Shaping a minibinder to a grass glutathione S-transferase

A surface that mixes hydrocarbon with charge poses a double problem: a binder must cover the nonpolar side chains closely enough to displace water, while leaving the polar groups either solvated or paired. The site considered here, on a glutathione S-transferase from the grass family (Poaceae), is such a surface, and its partner is a helical minibinder of 65 residues. All structures and effects described are predictions, and none rests on a binding measurement.

Target sequence: MPTPRLQLHSPLRTLRGMVGGDKAHAAEQVSAALRQLEEAFVECSCGKPYFGGDDVGFLDIVVGSYIGWFGAAERIAGLPVLDEVRTPRLAAWAVRFCAHEAVGDLVPDAARLVEFGEVLRAALAANASSRP

Starting binder sequence: MDDNKFALRYIRFEIIGRIIKAKMDGNDEKEKKFRKLLKKVEKFEKEGGDLSDIVDLIQELWEVD

Co-folded model of the target and the binder:
Amino acid sequence: MPTPRLQLHSPLRTLRGMVGGDKAHAAEQVSAALRQLEEAFVECSCGKPYFGGDDVGFLDIVVGSYIGWFGAAERIAGLPVLDEVRTPRLAAWAVRFCAHEAVGDLVPDAARLVEFGEVLRAALAANASSRP
Amino acid sequence: MDDNKFALRYIRFEIIGRIIKAKMDGNDEKEKKFRKLLKKVEKFEKEGGDLSDIVDLIQELWEVD
């Protein structure tokens, strides 16, 4: 599977309130990307726990790097992002990925990321104000 | 500053993911840019800095995206 051409980071930034934009459209873009990732998981894992099969591989790291922001975006936008109804295998995979020994605490909880996002938004606003 | 360190560590994770994706896509230019950014993050983690440095790193990340 495919490295999707959809930019997951851009619509996630809209859902997180970091940039302006149509949140409904951004949610559709993320949903489409997650459906593609669900299909990729089925194809790549071949019934095993990870995209890499029996253990964490490169694609697991790529997708795993977004997990915290799925949760943060969900809290900020007030709509589901990674959920077990739409993408049940990807949702289950995310739980396994976060529980993996090698991953440890790399994926912080969503509430902590929301707090950081507020700090970042304030700092970005301050930078814009100090730049006439 | 525990909040900035924790968030910067996660952004480091994001950059590593982007490096791997750029490599899988054969996008050498993006891979180089993300690797350079990773070195800046590692320098910040080692030497410290302030919030404006973190904001600059994040904005640079978004510009490469």

The binder meets the target mainly through its first and third helices. Each variant introduces mutations into the current lead, the best binder up to that point, which is initially the starting design.

The first variant, p.Phe13Thr, replaces a ring on helix 1 that lies against the target's Gly64, Ser65, Phe97 and Leu106. Versus the current lead, it is predicted to be much the weaker binder. No reliable bound arrangement emerges. A small, polar threonine presumably cannot cover the surface that the ring occupies.

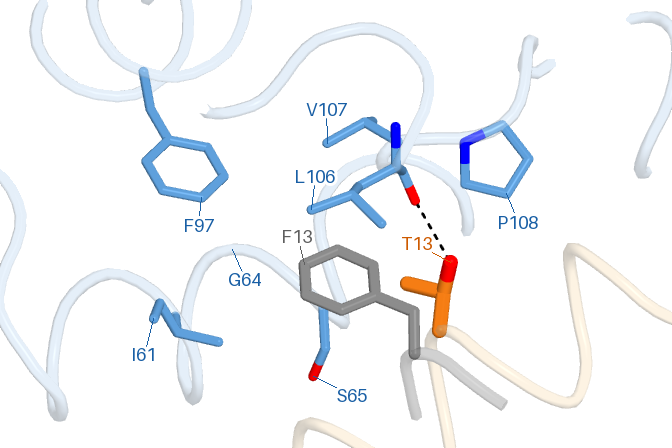
The p.Phe13Thr site, with the old side chain in gray, the new one in orange and target residues, including Gly64, Ser65, Phe97 and Leu106, in blue. Here and below, any dashes link polar atoms that lie close in one sampled model; the description keeps to bonds found in a majority of the models.

The mutation p.Tyr10Phe removes the hydroxyl from a tyrosine that hydrogen-bonds to the target backbone at Ser65 and Gly68 and rests on target Trp69, Pro108 and Leu113. Per the model, it probably enhances recognition of the target, and the variant becomes the current lead. Phe10 keeps the nonpolar contacts and adds target Phe116, while the binder's Phe13, Met24 and Leu51 reach target Val107, Leu59 and Phe116, respectively. The hydrogen bonds may not have repaid the cost of stripping water from the hydroxyl.

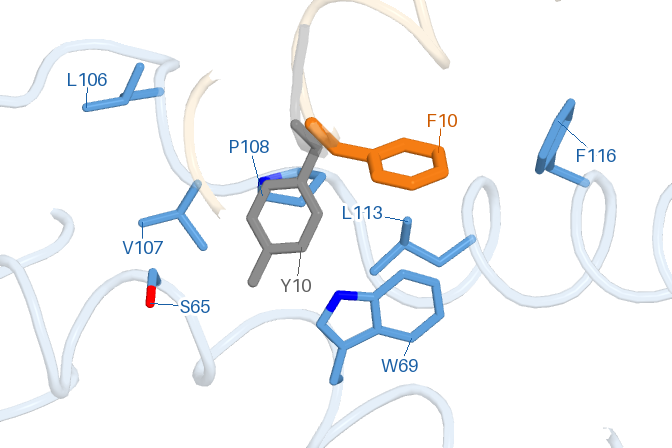
The p.Tyr10Phe site with target Ser65, Trp69, Pro108, Leu113 and Phe116.

In p.Phe6Ser/p.Phe10Leu, the new phenylalanine changes together with Phe6, which sits one turn away on the target's Pro108, Arg112 and Leu113. In the prediction, the pair appears to impair binding severely. The binder can no longer be placed with confidence. Losing neighbouring rings probably hollows out the interface, although their separate shares are unresolved.

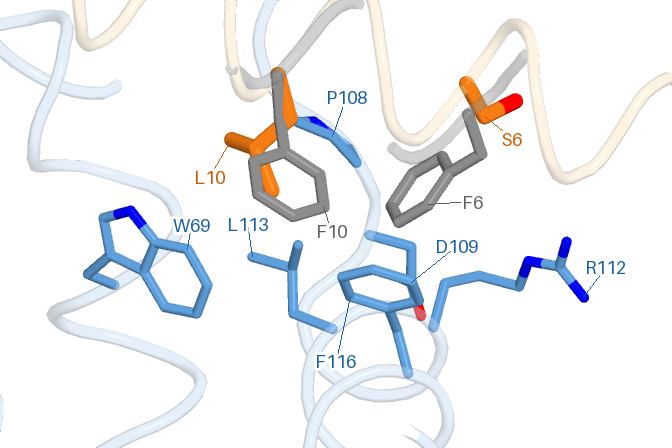
The p.Phe6Ser/p.Phe10Leu sites with target Trp69, Pro108, Arg112 and Leu113.

The variant p.Phe6Met/p.Gln59Glu alters Phe6 along with Gln59, a helix 3 residue touching target Leu124. Applied to this binder, the combination is predicted to be highly detrimental. Glu59 retains its contact, whereas Met6 trades target Leu113 for Phe116, which binder Phe10 no longer touches. Either the repacking or the added charge could be responsible.

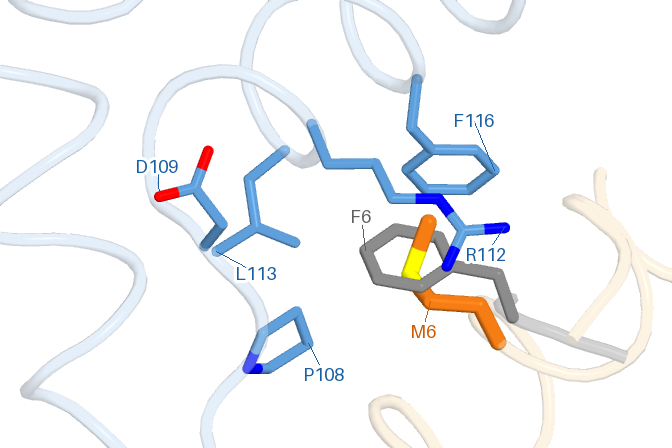
The p.Phe6Met site with target Pro108, Arg112, Leu113 and Phe116.

On helix 3, p.Trp62Glu replaces an indole that spans the target's Arg13, Met18, Leu120 and Leu124. Compared with the current lead, this binder shows a large loss of computed affinity. Glu62 forms a salt bridge with target Arg13 but abandons the methionine and leucines, and binder Asp65 loses its own bridge to that arginine. Nonpolar coverage thus seems to be sacrificed for a mere exchange of ion pairs.

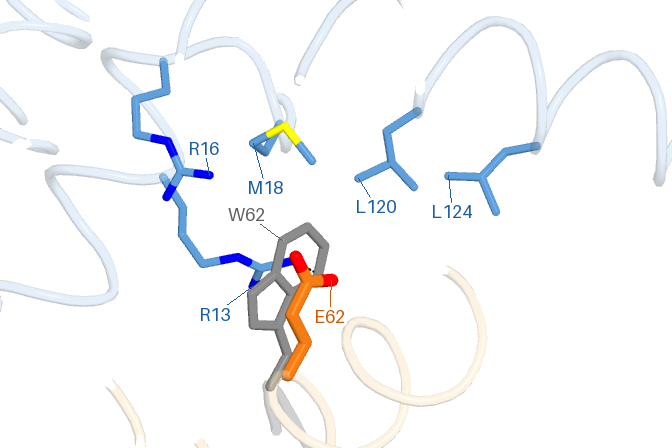
The p.Trp62Glu site with target Arg13, Met18, Leu120 and Leu124.

The pair p.Gln59Glu/p.Trp62Glu makes acids of two residues that both touch target Leu124. On the modelled evidence, it is a major loss for binding. Glu62 now hydrogen-bonds to target His9 as well as pairing with Arg13, and Glu59 stays against Leu124. Even this fuller polar network apparently cannot substitute for the indole.

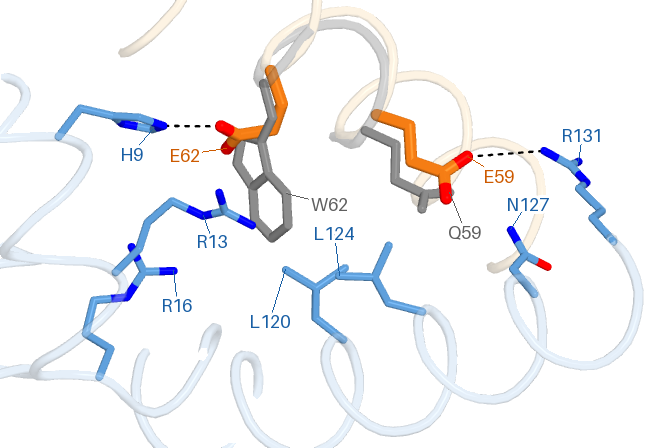
The p.Gln59Glu/p.Trp62Glu sites with target His9, Arg13, Leu120 and Leu124.

With p.Arg9Tyr/p.Phe10Ile, the changes fall on an arginine paired with target Asp105 and on the ring lying against target Trp69, Pro108, Leu113 and Phe116. Versus the current lead, the variant is expected to be the weaker binder. Ile10 keeps the same partners, while Tyr9 rests on target Leu106 with no salt bridge. The missing charge, a poorer fit of the branched isoleucine, or both may account for the decline.

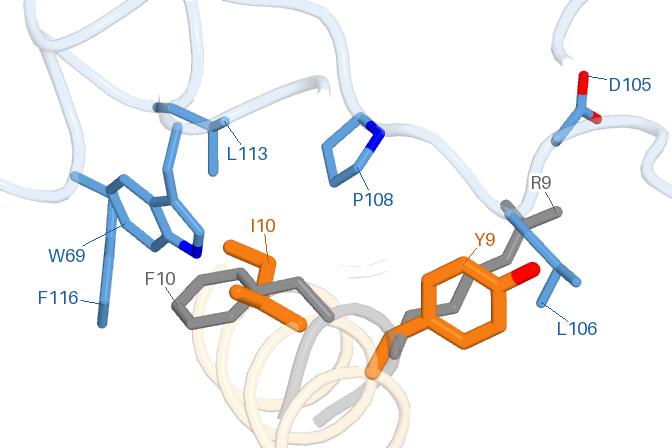
The p.Arg9Tyr/p.Phe10Ile sites with target Trp69, Asp105, Leu106 and Leu113.

The single mutation p.Phe6Met revisits the ring that covers target Pro108, Arg112 and Leu113. Per the model, it probably impairs recognition greatly. Met6 again shifts from target Leu113 to Phe116, and the binder's Phe10 and Glu14 again lose their packing against target Phe116 and Trp69. Methionine alone therefore suffices for a large penalty, suggesting that this position needs a flat, rigid shape as well as hydrophobicity.

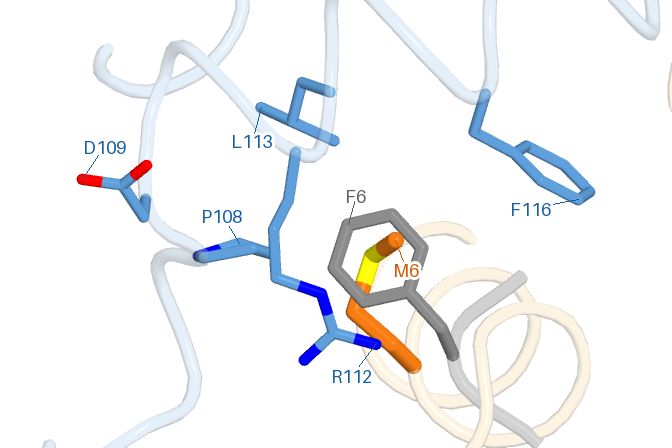
The p.Phe6Met site with target Pro108, Asp109, Arg112, Leu113 and Phe116.

Taken alone, p.Gln59Glu converts the amide beside target Leu124 into a carboxylate. It appears to have essentially no effect on predicted binding, and the current lead keeps its glutamine. The similarly sized Glu59 preserves the contact, with its charge perhaps left in water. This points to the mutations at positions 6 and 62 as the main liabilities in the earlier pairs.

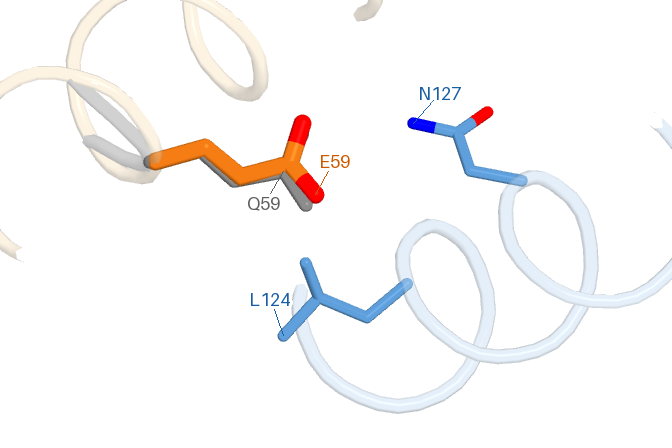
The p.Gln59Glu site with target Leu124 and Asn127.

Just before helix 1, p.Asp2Ser changes a loop residue that only grazes target Arg112. Applied to this binder, it is predicted to be roughly neutral and is not carried forward. Ser2 is equally peripheral, which suggests that a negative charge is dispensable here.

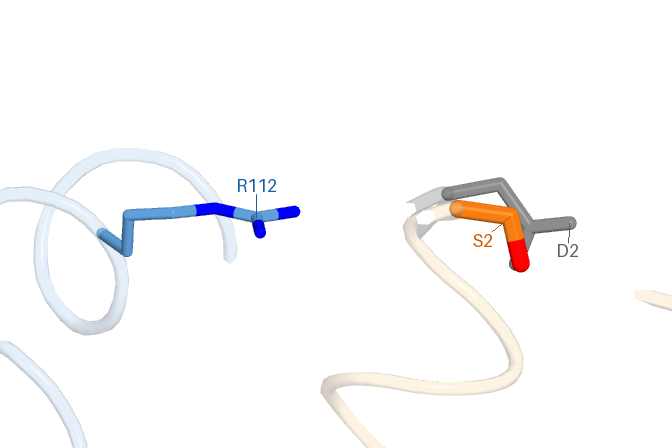
The p.Asp2Ser site with target Arg112.

The variant p.Asp3Ile/p.Arg9Ala replaces residues that form salt bridges with target Arg112 and Asp105, respectively. Compared with the current lead, it shows a steep fall in predicted affinity. The model finds no dependable complex. These ion pairs may help hold helix 1 in register, but the variant does not separate their roles.

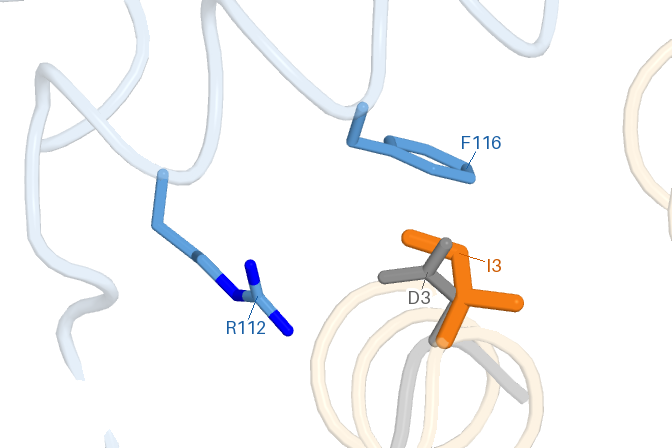
The p.Asp3Ile site with target Arg112 and Phe116.

The mutation p.Asp2Ala returns to the aspartate at the fringe of target Arg112. As modelled, it is a loss for binding. Ala2 makes no persistent contact, and the binder's Phe10, Phe13 and Met24 lose touch with target Phe116, Val107 and Leu59. The slight original contact hardly explains this. Aspartate and serine can both cap the start of a helix, whereas alanine cannot, so the effect may be indirect.

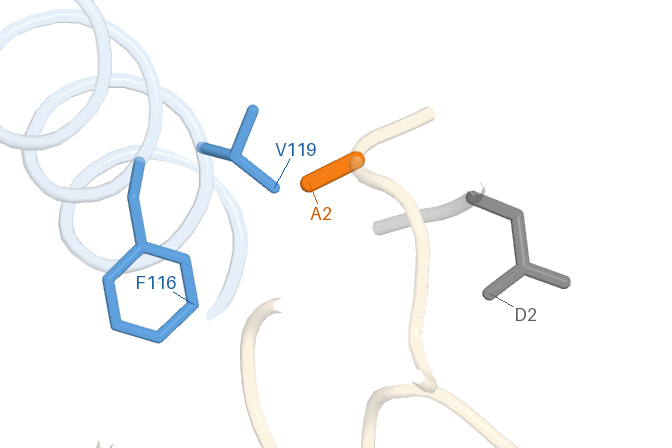
The p.Asp2Ala site, with the old binder laid onto the new pose, and target Phe116 and Val119.

Both ends of the binder change in p.Asp2Glu/p.Asp65Phe: Asp2 lies near target Arg112, while Asp65 touches target His9 and pairs with Arg13. Versus the current lead, this is predicted to be a far weaker binder. Its position on the target becomes uncertain. Loss of the terminal salt bridge is a plausible cause, as is poorer helix capping by glutamate.

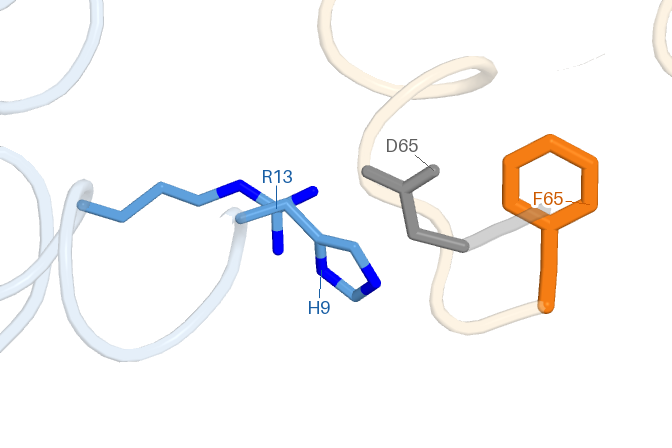
The p.Asp65Phe site, with the variant laid onto the earlier design's pose, and target His9 and Arg13.

In p.Arg18Met/p.Ile58Phe, the residues replaced are an arginine close to the like charge of target Arg13 and an isoleucine against target Phe116 and Leu120. Per the model, the pair probably impairs recognition severely. Met18 touches target Tyr66 and Phe58 keeps the isoleucine's partners, but the binder's Phe10, Phe13 and Met24 all lose some packing. The bulkier ring may displace helix 1, or the arginine may be more useful than its surroundings imply.

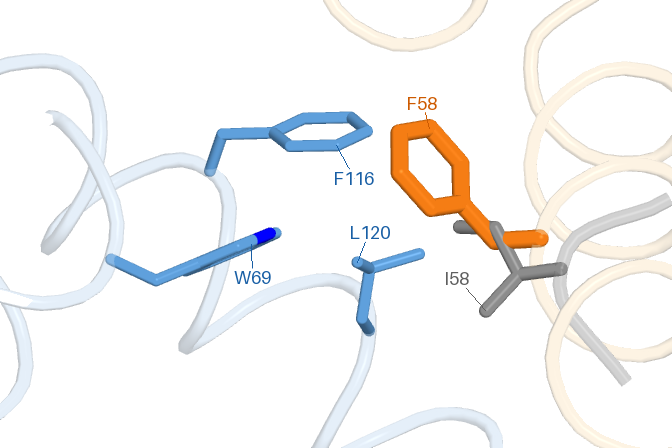
The p.Ile58Phe site with target Trp69, Phe116 and Leu120.

The mutation p.Arg9Phe changes only the arginine that pairs with target Asp105. In the prediction, it appears to impair binding greatly. Phe9 lies on target Asp105 and Leu106 but offers the carboxylate no polar partner, which probably explains the cost. The milder decline of p.Arg9Tyr/p.Phe10Ile, which also lacks the bridge, suggests that charge is not the whole explanation.

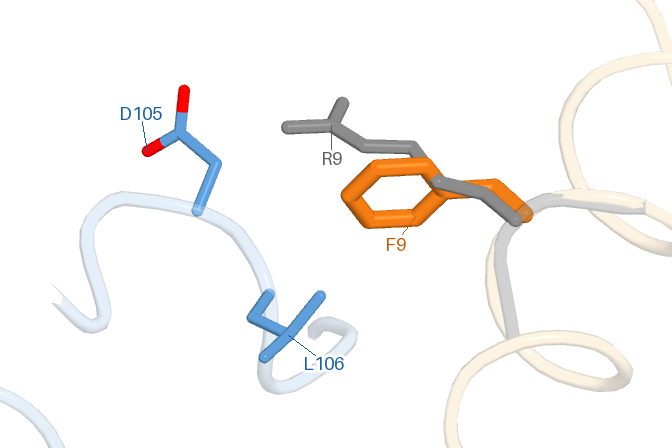
The p.Arg9Phe site with target Asp105 and Leu106.

The variant p.Phe6Tyr/p.Asp65Leu adds a hydroxyl to the ring on target Pro108, Arg112 and Leu113, and replaces the acid paired with target Arg13. Applied to this binder, it is predicted to be strongly detrimental. No convincing bound structure results. A buried hydroxyl and a broken ion pair are both possible causes, and neither is isolated.

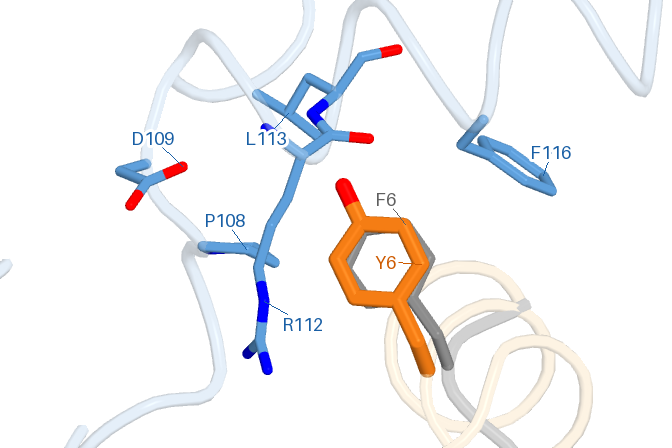
The p.Phe6Tyr site with target Pro108, Arg112 and Leu113.

Late in helix 1, p.Lys21His/p.Asp25Leu replaces a lysine resting on target Val62 and an aspartate that scarcely reaches target Thr3. Compared with the current lead, this binder shows a gain in computed affinity, and both mutations are carried forward. His21 keeps the valine contact, lies against target Arg5 and Leu6, and hydrogen-bonds to the target backbone at Pro4 and Arg5. Leu25 settles on target Thr3 and Arg5. Together they seem to extend the interface over the target's N-terminal loop, though neither can be credited alone.

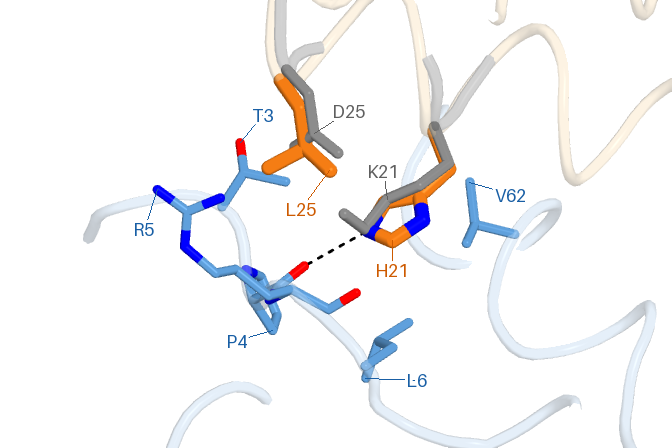
The p.Lys21His/p.Asp25Leu sites with target Thr3, Pro4, Arg5, Leu6 and Val62.

In this new background, p.Trp62Glu again replaces the indole on target Arg13, Met18, Leu120 and Leu124. Judged by the model, it is a loss for binding. Glu62 hydrogen-bonds to target His9 and takes over the bridge to Arg13 from binder Asp65, leaving the nonpolar partners behind. The penalty is smaller than before, perhaps because the extended interface cushions it.

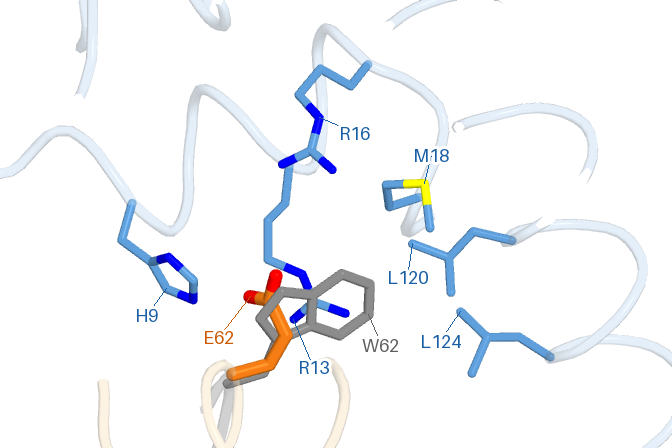
The p.Trp62Glu site with target His9, Arg13, Met18, Leu120 and Leu124.

The best design overall carries p.Tyr10Phe/p.Lys21His/p.Asp25Leu. It is predicted to bind far better than the starting design, and its interface is modelled with confidence.

Final binder sequence: MDDNKFALRFIRFEIIGRIIHAKMLGNDEKEKKFRKLLKKVEKFEKEGGDLSDIVDLIQELWEVD

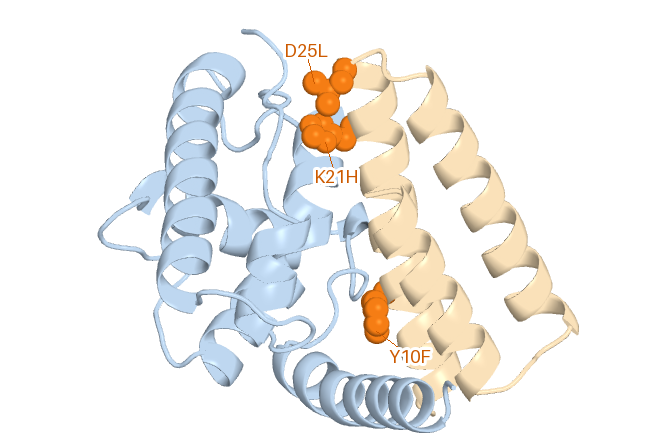
The whole final complex, with the target in pale blue, the binder in pale orange and the side chains that differ from the start as orange spheres.

For this target, the predictions favor a row of phenylalanines at binder positions 6, 10 and 13, covering the target surface around Trp69, Phe97, Pro108 and Leu113, and a tryptophan at position 62 across target Met18, Leu120 and Leu124. They also favor histidine at 21 together with leucine at 25, which engage the target's N-terminal loop. Around this core, arginine is preferred at binder position 9, opposite target Asp105. The binder's Asp3 and Asp65, facing target arginines, and its Arg18 and Ile58 seem worth keeping, although that evidence comes only from paired mutations. Position 2 accepts aspartate or serine, and position 59 glutamine or glutamate. The changes to avoid, on these predictions, are smaller or more flexible replacements for the core rings, a hydroxyl on the ring at 10, an acid at 62, alanine at 2, and hydrocarbon in place of the flanking salt bridges.